# Fitting a helical minibinder to ribosomal protein L22 like 1

How can a binder cover exposed aromatic and aliphatic side chains when acidic groups lie right beside them? Nonpolar surface favors burial, while a carboxylate is costly to take out of water without a partner. This site on ribosomal protein L22 like 1, from Boreoeutheria, presents both. All structures and outcomes here are computed predictions, and none comes from an assay.

Target sequence: MAPQKDKKPKKSTWKFNLDFTHPIEDGIFDSGNFEQFLREKVKVNGKTGNLGNVVHIECFKNKITVVSEKQFSKRYLKYLTKKYLKKNNLRDWLRVVASDKETYELRYFQISQDEDGSESED

Starting binder, 76 residues: GLEKYEREKRRLMREFNRIIKKLEKVRKKIKELAEEGGDLREYLMQKRIKRRLVRRLLRVMKRNVEVKKEEARALQ

The binder touches the target with two helices. Each step mutates the incumbent, the best design so far, and is compared with it. Mutations always refer to the binder.

## The aromatic patch and its acidic rim

Problem: What do K21R in helix 1 and L57M in helix 2 do together?

Solution: The modelled interface improves, and this variant becomes the incumbent. Binder Lys21 forms a salt bridge with target Asp116, whereas arginine only grazes target Ser112, and binder Arg18 leaves target Glu119. Met57 keeps leucine's packing on target Ile28 and also reaches target Tyr108. That added nonpolar contact may explain the gain, though neither mutation is tested alone.

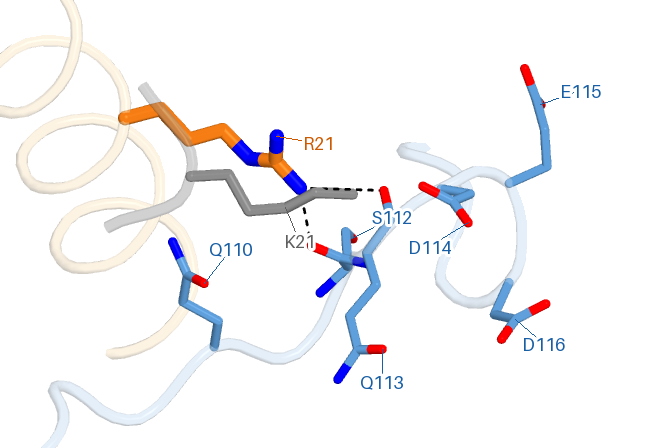
K21R, with the old side chain in gray, the new one in orange, and target residues including Ser112 and Asp116 in blue. In every panel, a dashed line is a polar contact in that particular model; the discussion ignores those that don't recur across predictions.

Problem: What happens with R27T in helix 1 and K50R in helix 2?

Solution: The pair scores below the incumbent. Binder Arg27 packs against and hydrogen-bonds to target His22 and pairs with Glu25 and Asp26; threonine holds no lasting contact. Where Lys50 only brushes those acids, Arg50 bonds to the Glu25 backbone and pairs with Asp26, apparently too little compensation. Binder Val60 also leaves target Trp93.

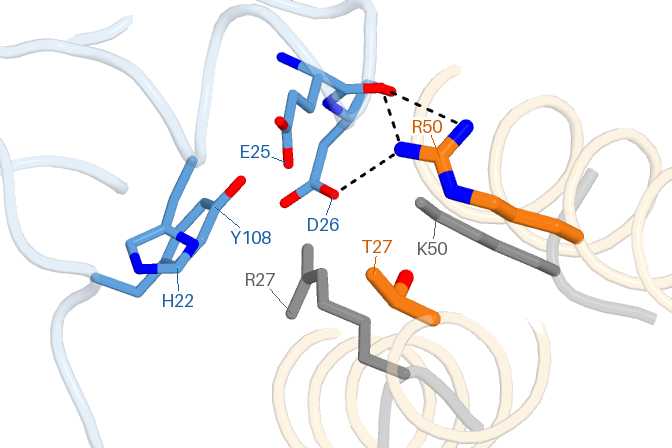
R27T and K50R beside target His22, Glu25 and Asp26.

Problem: How does the binder respond to I20T, V54Y and M61Y?

Solution: The modelled interface deteriorates sharply, and the binder cannot be placed reliably. In the incumbent, Ile20 rests on target Tyr108, Val54 on target Asp26, and Met61 on target Ile28 and Trp93. A polar threonine and bulky tyrosines may fit poorly there, but we cannot apportion blame.

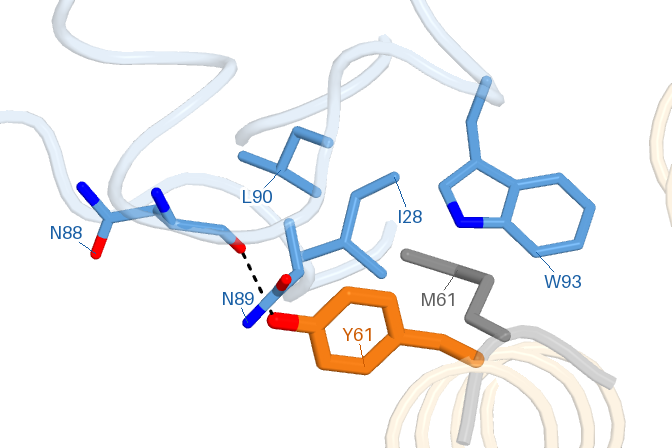
M61Y among target Ile28, Asn89, Leu90 and Trp93.

Problem: What follows from N17G, K50L and V65Y?

Solution: The combination is predicted to be deleterious. Binder Asn17 packs on target Gln110 and hydrogen-bonds to the Ile111 backbone; glycine does neither and tends to destabilize helices. Leu50 gives up lysine's faint contact with the target's acids, while Tyr65, like valine, meets target Asn89. The loss at position 17 is a plausible cause.

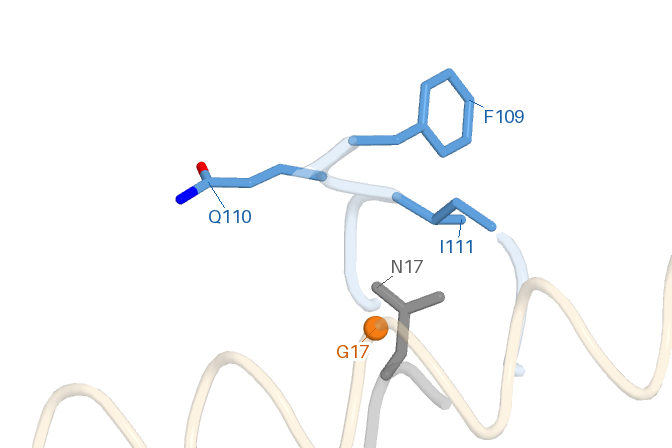
N17G opposite target Phe109, Gln110 and Ile111.

Problem: What is the effect of R27E with K68L?

Solution: The variant scores far below the incumbent, with no dependable binding geometry. Binder Arg27 pairs with target Glu25 and Asp26, and Lys68 with target Asp92. The mutations reverse one charge and erase the other, probably replacing attraction with repulsion at position 27.

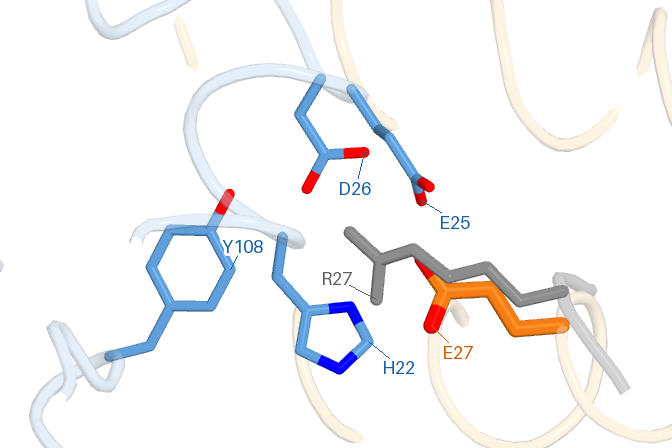
R27E near target His22, Glu25 and Asp26.

## Around the target's tryptophan and tyrosine

Problem: What do M13W, R14Y and I20L, all in helix 1, bring?

Solution: The modelled interface deteriorates. Binder Trp13 covers target Trp93, Phe109 and Ile111, just as methionine does. Tyr14 trades arginine's salt bridge with target Glu119 for packing on Ile111, and Leu20 adds target Gln110 to isoleucine's contact with Tyr108. Binder Val60 loses target Trp93. The lost contacts may outweigh the new ones.

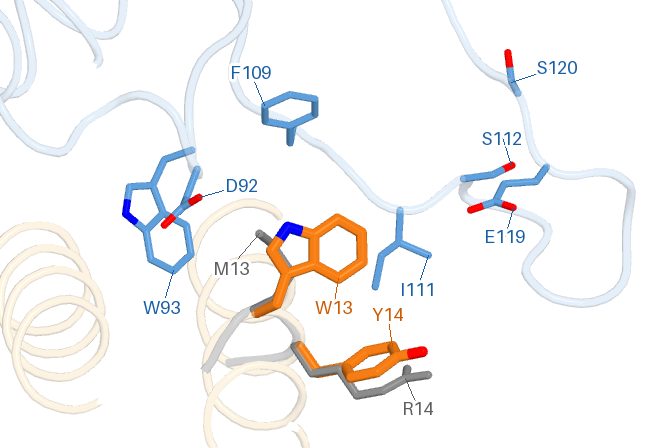
M13W and R14Y with target Trp93, Phe109, Ile111 and Glu119.

Problem: How do V60I and K68H fare in helix 2?

Solution: They are predicted to be neutral and are not kept. Binder Ile60 packs on target Trp93 as valine does. His68 replaces lysine's salt bridge to target Asp92 with a hydrogen bond, and binder Asn17 gains a bond to the target's Phe109 backbone. A hydrogen-bonding partner may be enough for Asp92.

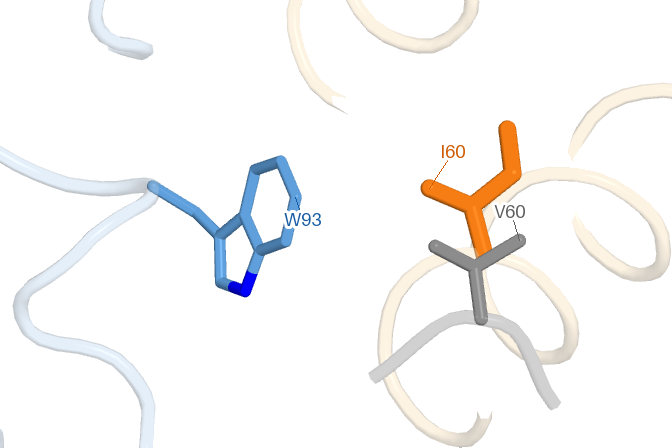
V60I against target Trp93.

Problem: What about I20Y with M61V?

Solution: The predicted effect is strongly deleterious. Binder Tyr20 retains isoleucine's contact with target Tyr108 and adds Gln110. Val61 still touches target Trp93 but, shorter than methionine, misses Ile28. Crowding at position 20, a gap at 61, or both could be responsible.

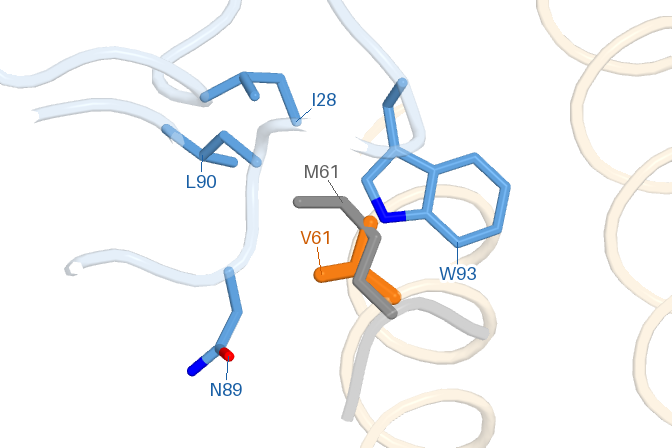
M61V with target Ile28 and Trp93.

Problem: Where do I20V and V65L take the design?

Solution: This pair scores above the incumbent and replaces it. Binder position 20 still packs on target Tyr108, and position 65 on target Asn89, so the contacts do not explain the gain. Leucine's greater preference for helices might contribute.

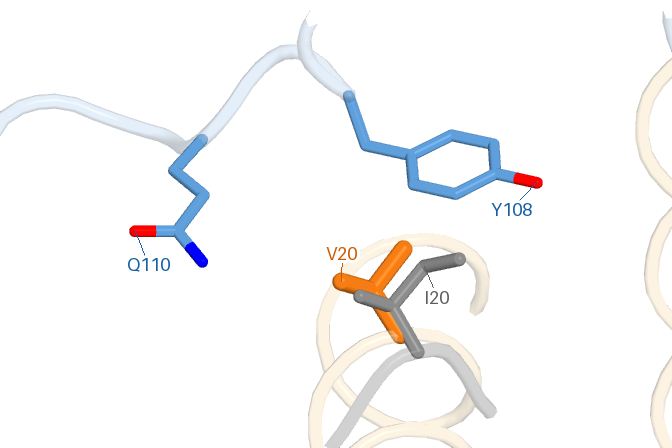
I20V beside target Tyr108 and Gln110.

## The edges of the contact surface

Problem: What comes of R10L and R14L in helix 1?

Solution: The modelled interface is essentially unchanged, and the incumbent stays. Binder Arg10 has no stable partner and Arg14 only skims target Ile111; both leucines skim it too. These positions seem too peripheral to bury much nonpolar surface.

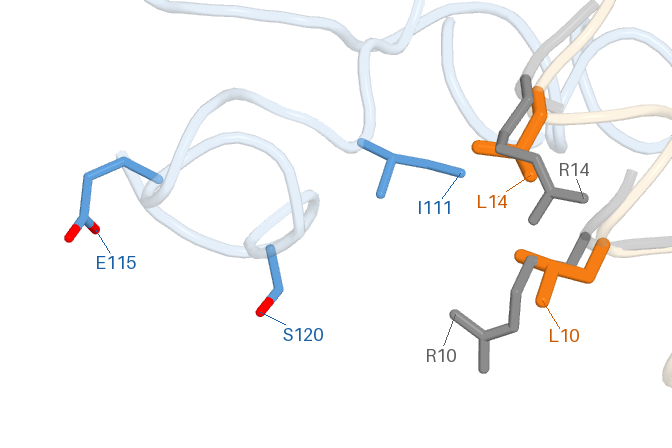
R10L and R14L near target Ile111, Glu115 and Ser120.

Problem: What do R14Q and N64D change?

Solution: The variant scores about level with the incumbent and is set aside. Binder Gln14 loses arginine's slight touch on target Ile111. Asp64 keeps asparagine's packing on target Trp93 but exchanges a hydrogen bond to Asp92 for a close approach of like charges. The contacts leave the lack of a penalty unexplained.

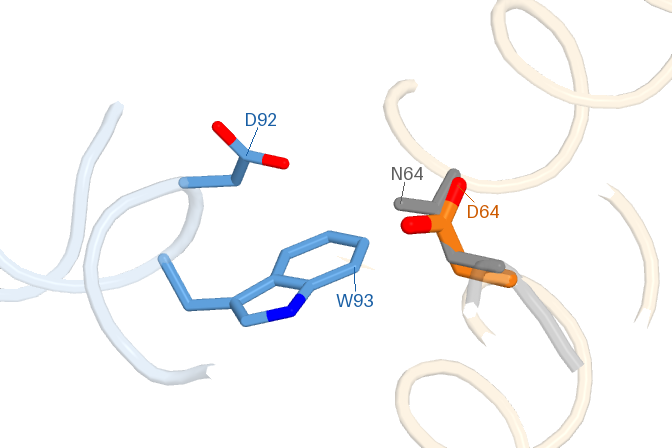
N64D next to target Asp92 and Trp93.

Problem: How do M13F, E24Q and L58K compare?

Solution: They are predicted to be neutral, so the incumbent stands. Binder Phe13 keeps target Trp93 but meets Asp92 in place of Phe109 and Ile111. Gln24, like glutamate, hardly reaches target Gln110. Lys58 packs on target Ile28 as leucine does, presumably through its hydrocarbon stem.

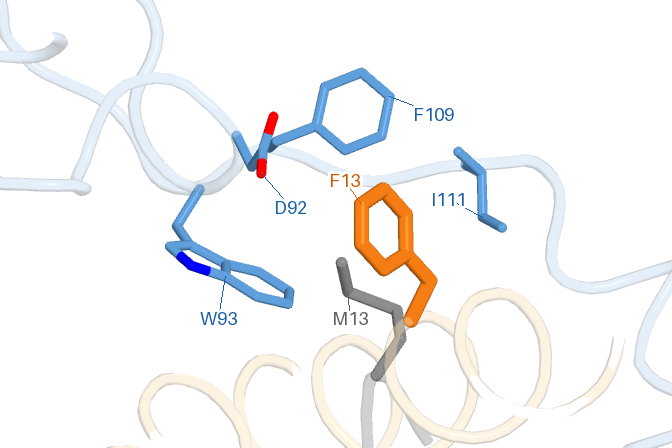
M13F with target Asp92, Trp93, Phe109 and Ile111.

## Helix 1 along the target

Problem: What results from F16L with R27E?

Solution: The modelled interface deteriorates severely, leaving no trustworthy placement. Binder Phe16 lies against target Trp93 and Tyr108, and Arg27 engages target His22 and Asp26. Both variants carrying R27E behave this way, which suggests charge repulsion, although losing the ring may also matter.

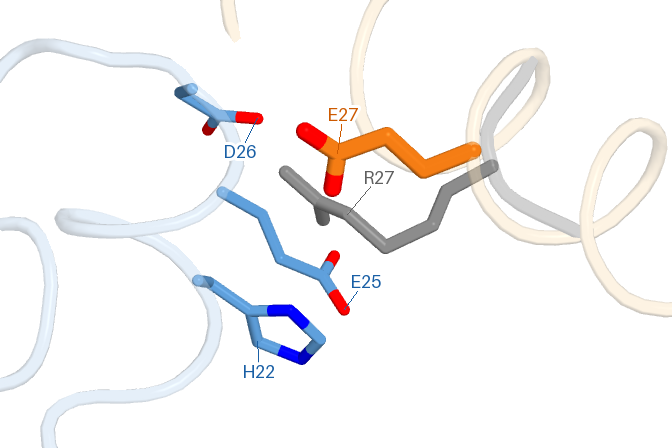
R27E near target His22, Glu25 and Asp26, with the variant laid onto the earlier design's pose.

Problem: And F16H with N17L?

Solution: This variant scores far below the incumbent. Binder His16 still touches target Trp93 and Tyr108, but with a smaller, more polar ring. Leu17 adds target Phe109 to asparagine's packing on Gln110 and Ile111, yet cannot hydrogen-bond to the Ile111 backbone. Binder Met13 also loses Ile111. The kind of contact appears to matter more than mere proximity.

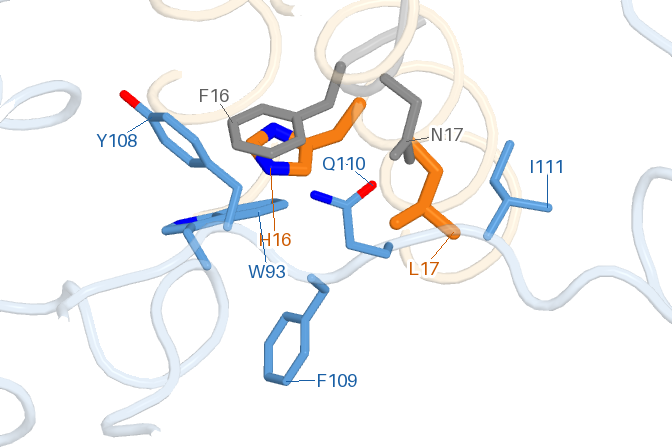
F16H and N17L against target Trp93, Tyr108, Phe109, Gln110 and Ile111.

## Helix 2 and its neighbors across the target's loops

Problem: What do E24H and L58I do?

Solution: The prediction is neutral, and neither is adopted. Binder His24 drops glutamate's marginal contact with target Gln110, while Ile58 takes over leucine's packing on target Ile28. Having accepted lysine too, position 58 seems undemanding about shape.

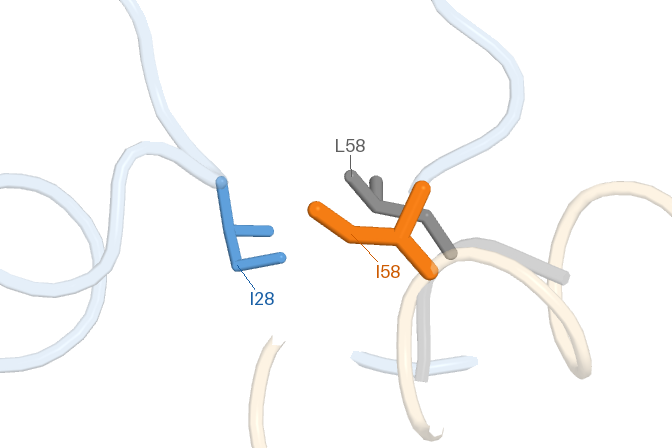
L58I against target Ile28.

Problem: What is the outcome of N64K with K68L?

Solution: The pair is predicted to be deleterious. Binder Lys64 stays on target Trp93 and turns asparagine's hydrogen bond to Asp92 into a salt bridge. Leu68 gives up lysine's bridge and scarcely reaches that acid. Moving the charge one helical turn apparently does not replace a polar partner at 68.

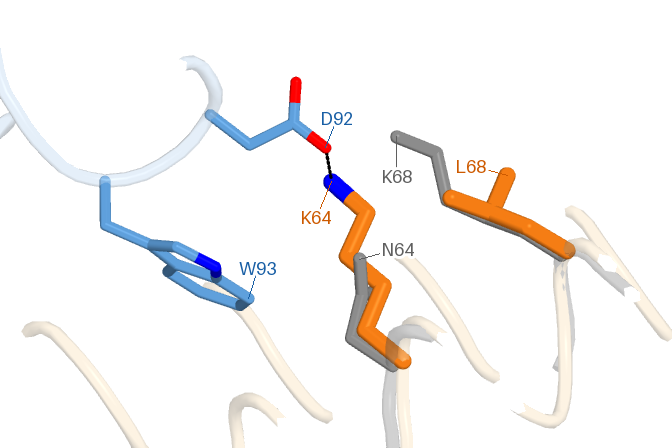
N64K and K68L beside target Asp92 and Trp93.

Problem: How does the design take L23Q and M61K?

Solution: The modelled interface deteriorates. Binder Gln23 packs on target Asp26 and bonds to its backbone, where leucine is barely in contact. Lys61 keeps target Trp93 but leaves Ile28 for Asn89, Leu90 and the Asn88 backbone. Binder Lys50 shifts from target Asp26 to the Glu25 backbone, and binder Asn17 loses target Gln110 and its Ile111 backbone bond. A charge in this nonpolar patch may nudge the whole binder.

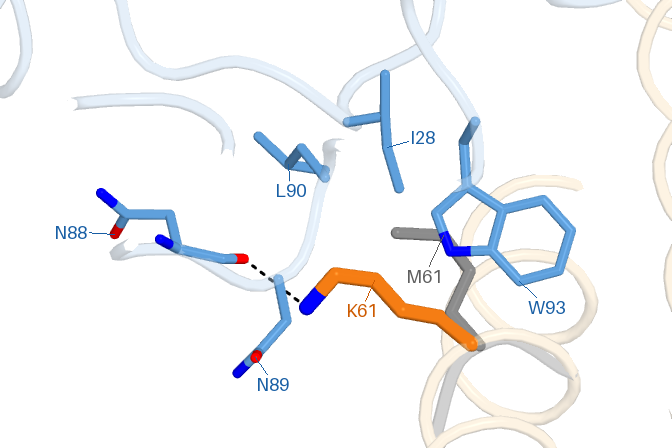
M61K among target Ile28, Asn88, Asn89, Leu90 and Trp93.

Problem: What do N17D, V54I and N64H produce?

Solution: The trio is predicted to be beneficial and becomes the incumbent. Binder Asp17 preserves the backbone bond and packing at target Ile111, though not the Gln110 contact. Ile54, like valine, rests on target Asp26. His64 keeps target Trp93 and packs on Asp92 instead of hydrogen-bonding to it. Binder Phe16 gains target Phe109, while Met13 loses Ile111. Closer packing may be the reason, but credit cannot be divided.

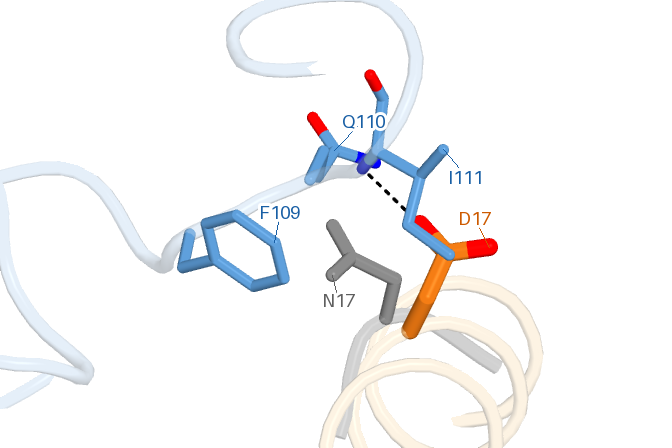
N17D opposite target Phe109, Gln110 and Ile111.

## What the target asks of a binder

The best design carries N17D, I20V, K21R, V54I, L57M, N64H and V65L. It scores far above the start, and its interface is predicted with confidence.

Final binder: GLEKYEREKRRLMREFDRIVRKLEKVRKKIKELAEEGGDLREYLMQKRIKRRLIRRMLRVMKRHLEVKKEEARALQ

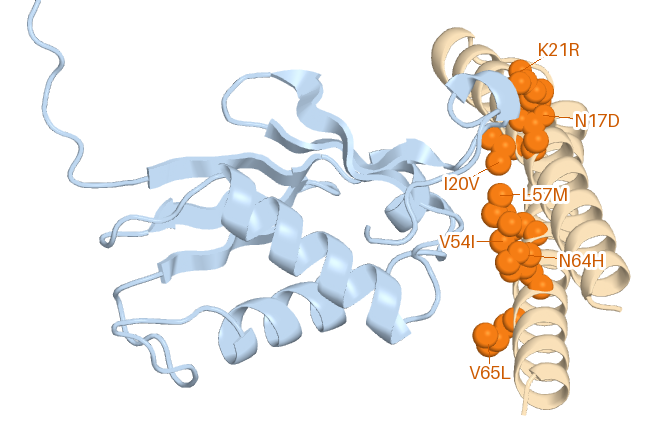
The final complex, with the target in pale blue, the binder in pale orange, and side chains that differ from the start as orange spheres.

Because every step combines mutations, single-position preferences are inferences. The predictions favor a nonpolar center: binder Met13, Phe16 and Met61 around target Trp93, a compact Val20 on target Tyr108, and Met57 spanning target Tyr108 and Ile28. Binder Ile54, His64 and Leu65 extend the packing to target Asp26, Asp92 and Asn89, respectively.

Around that center, they favor binder Arg27 facing target His22 and Asp26, lysine or histidine at 68 for target Asp92, and aspartate or asparagine at 17 to bond with the target's Ile111 backbone. Binder positions 10, 14, 24 and 58 look tolerant. The changes to avoid, on these predictions, are an acid at 27, leucine at 68, loss of hydrogen bonding at 17, a bulky side chain at 20, and replacement of Phe16 or Met61.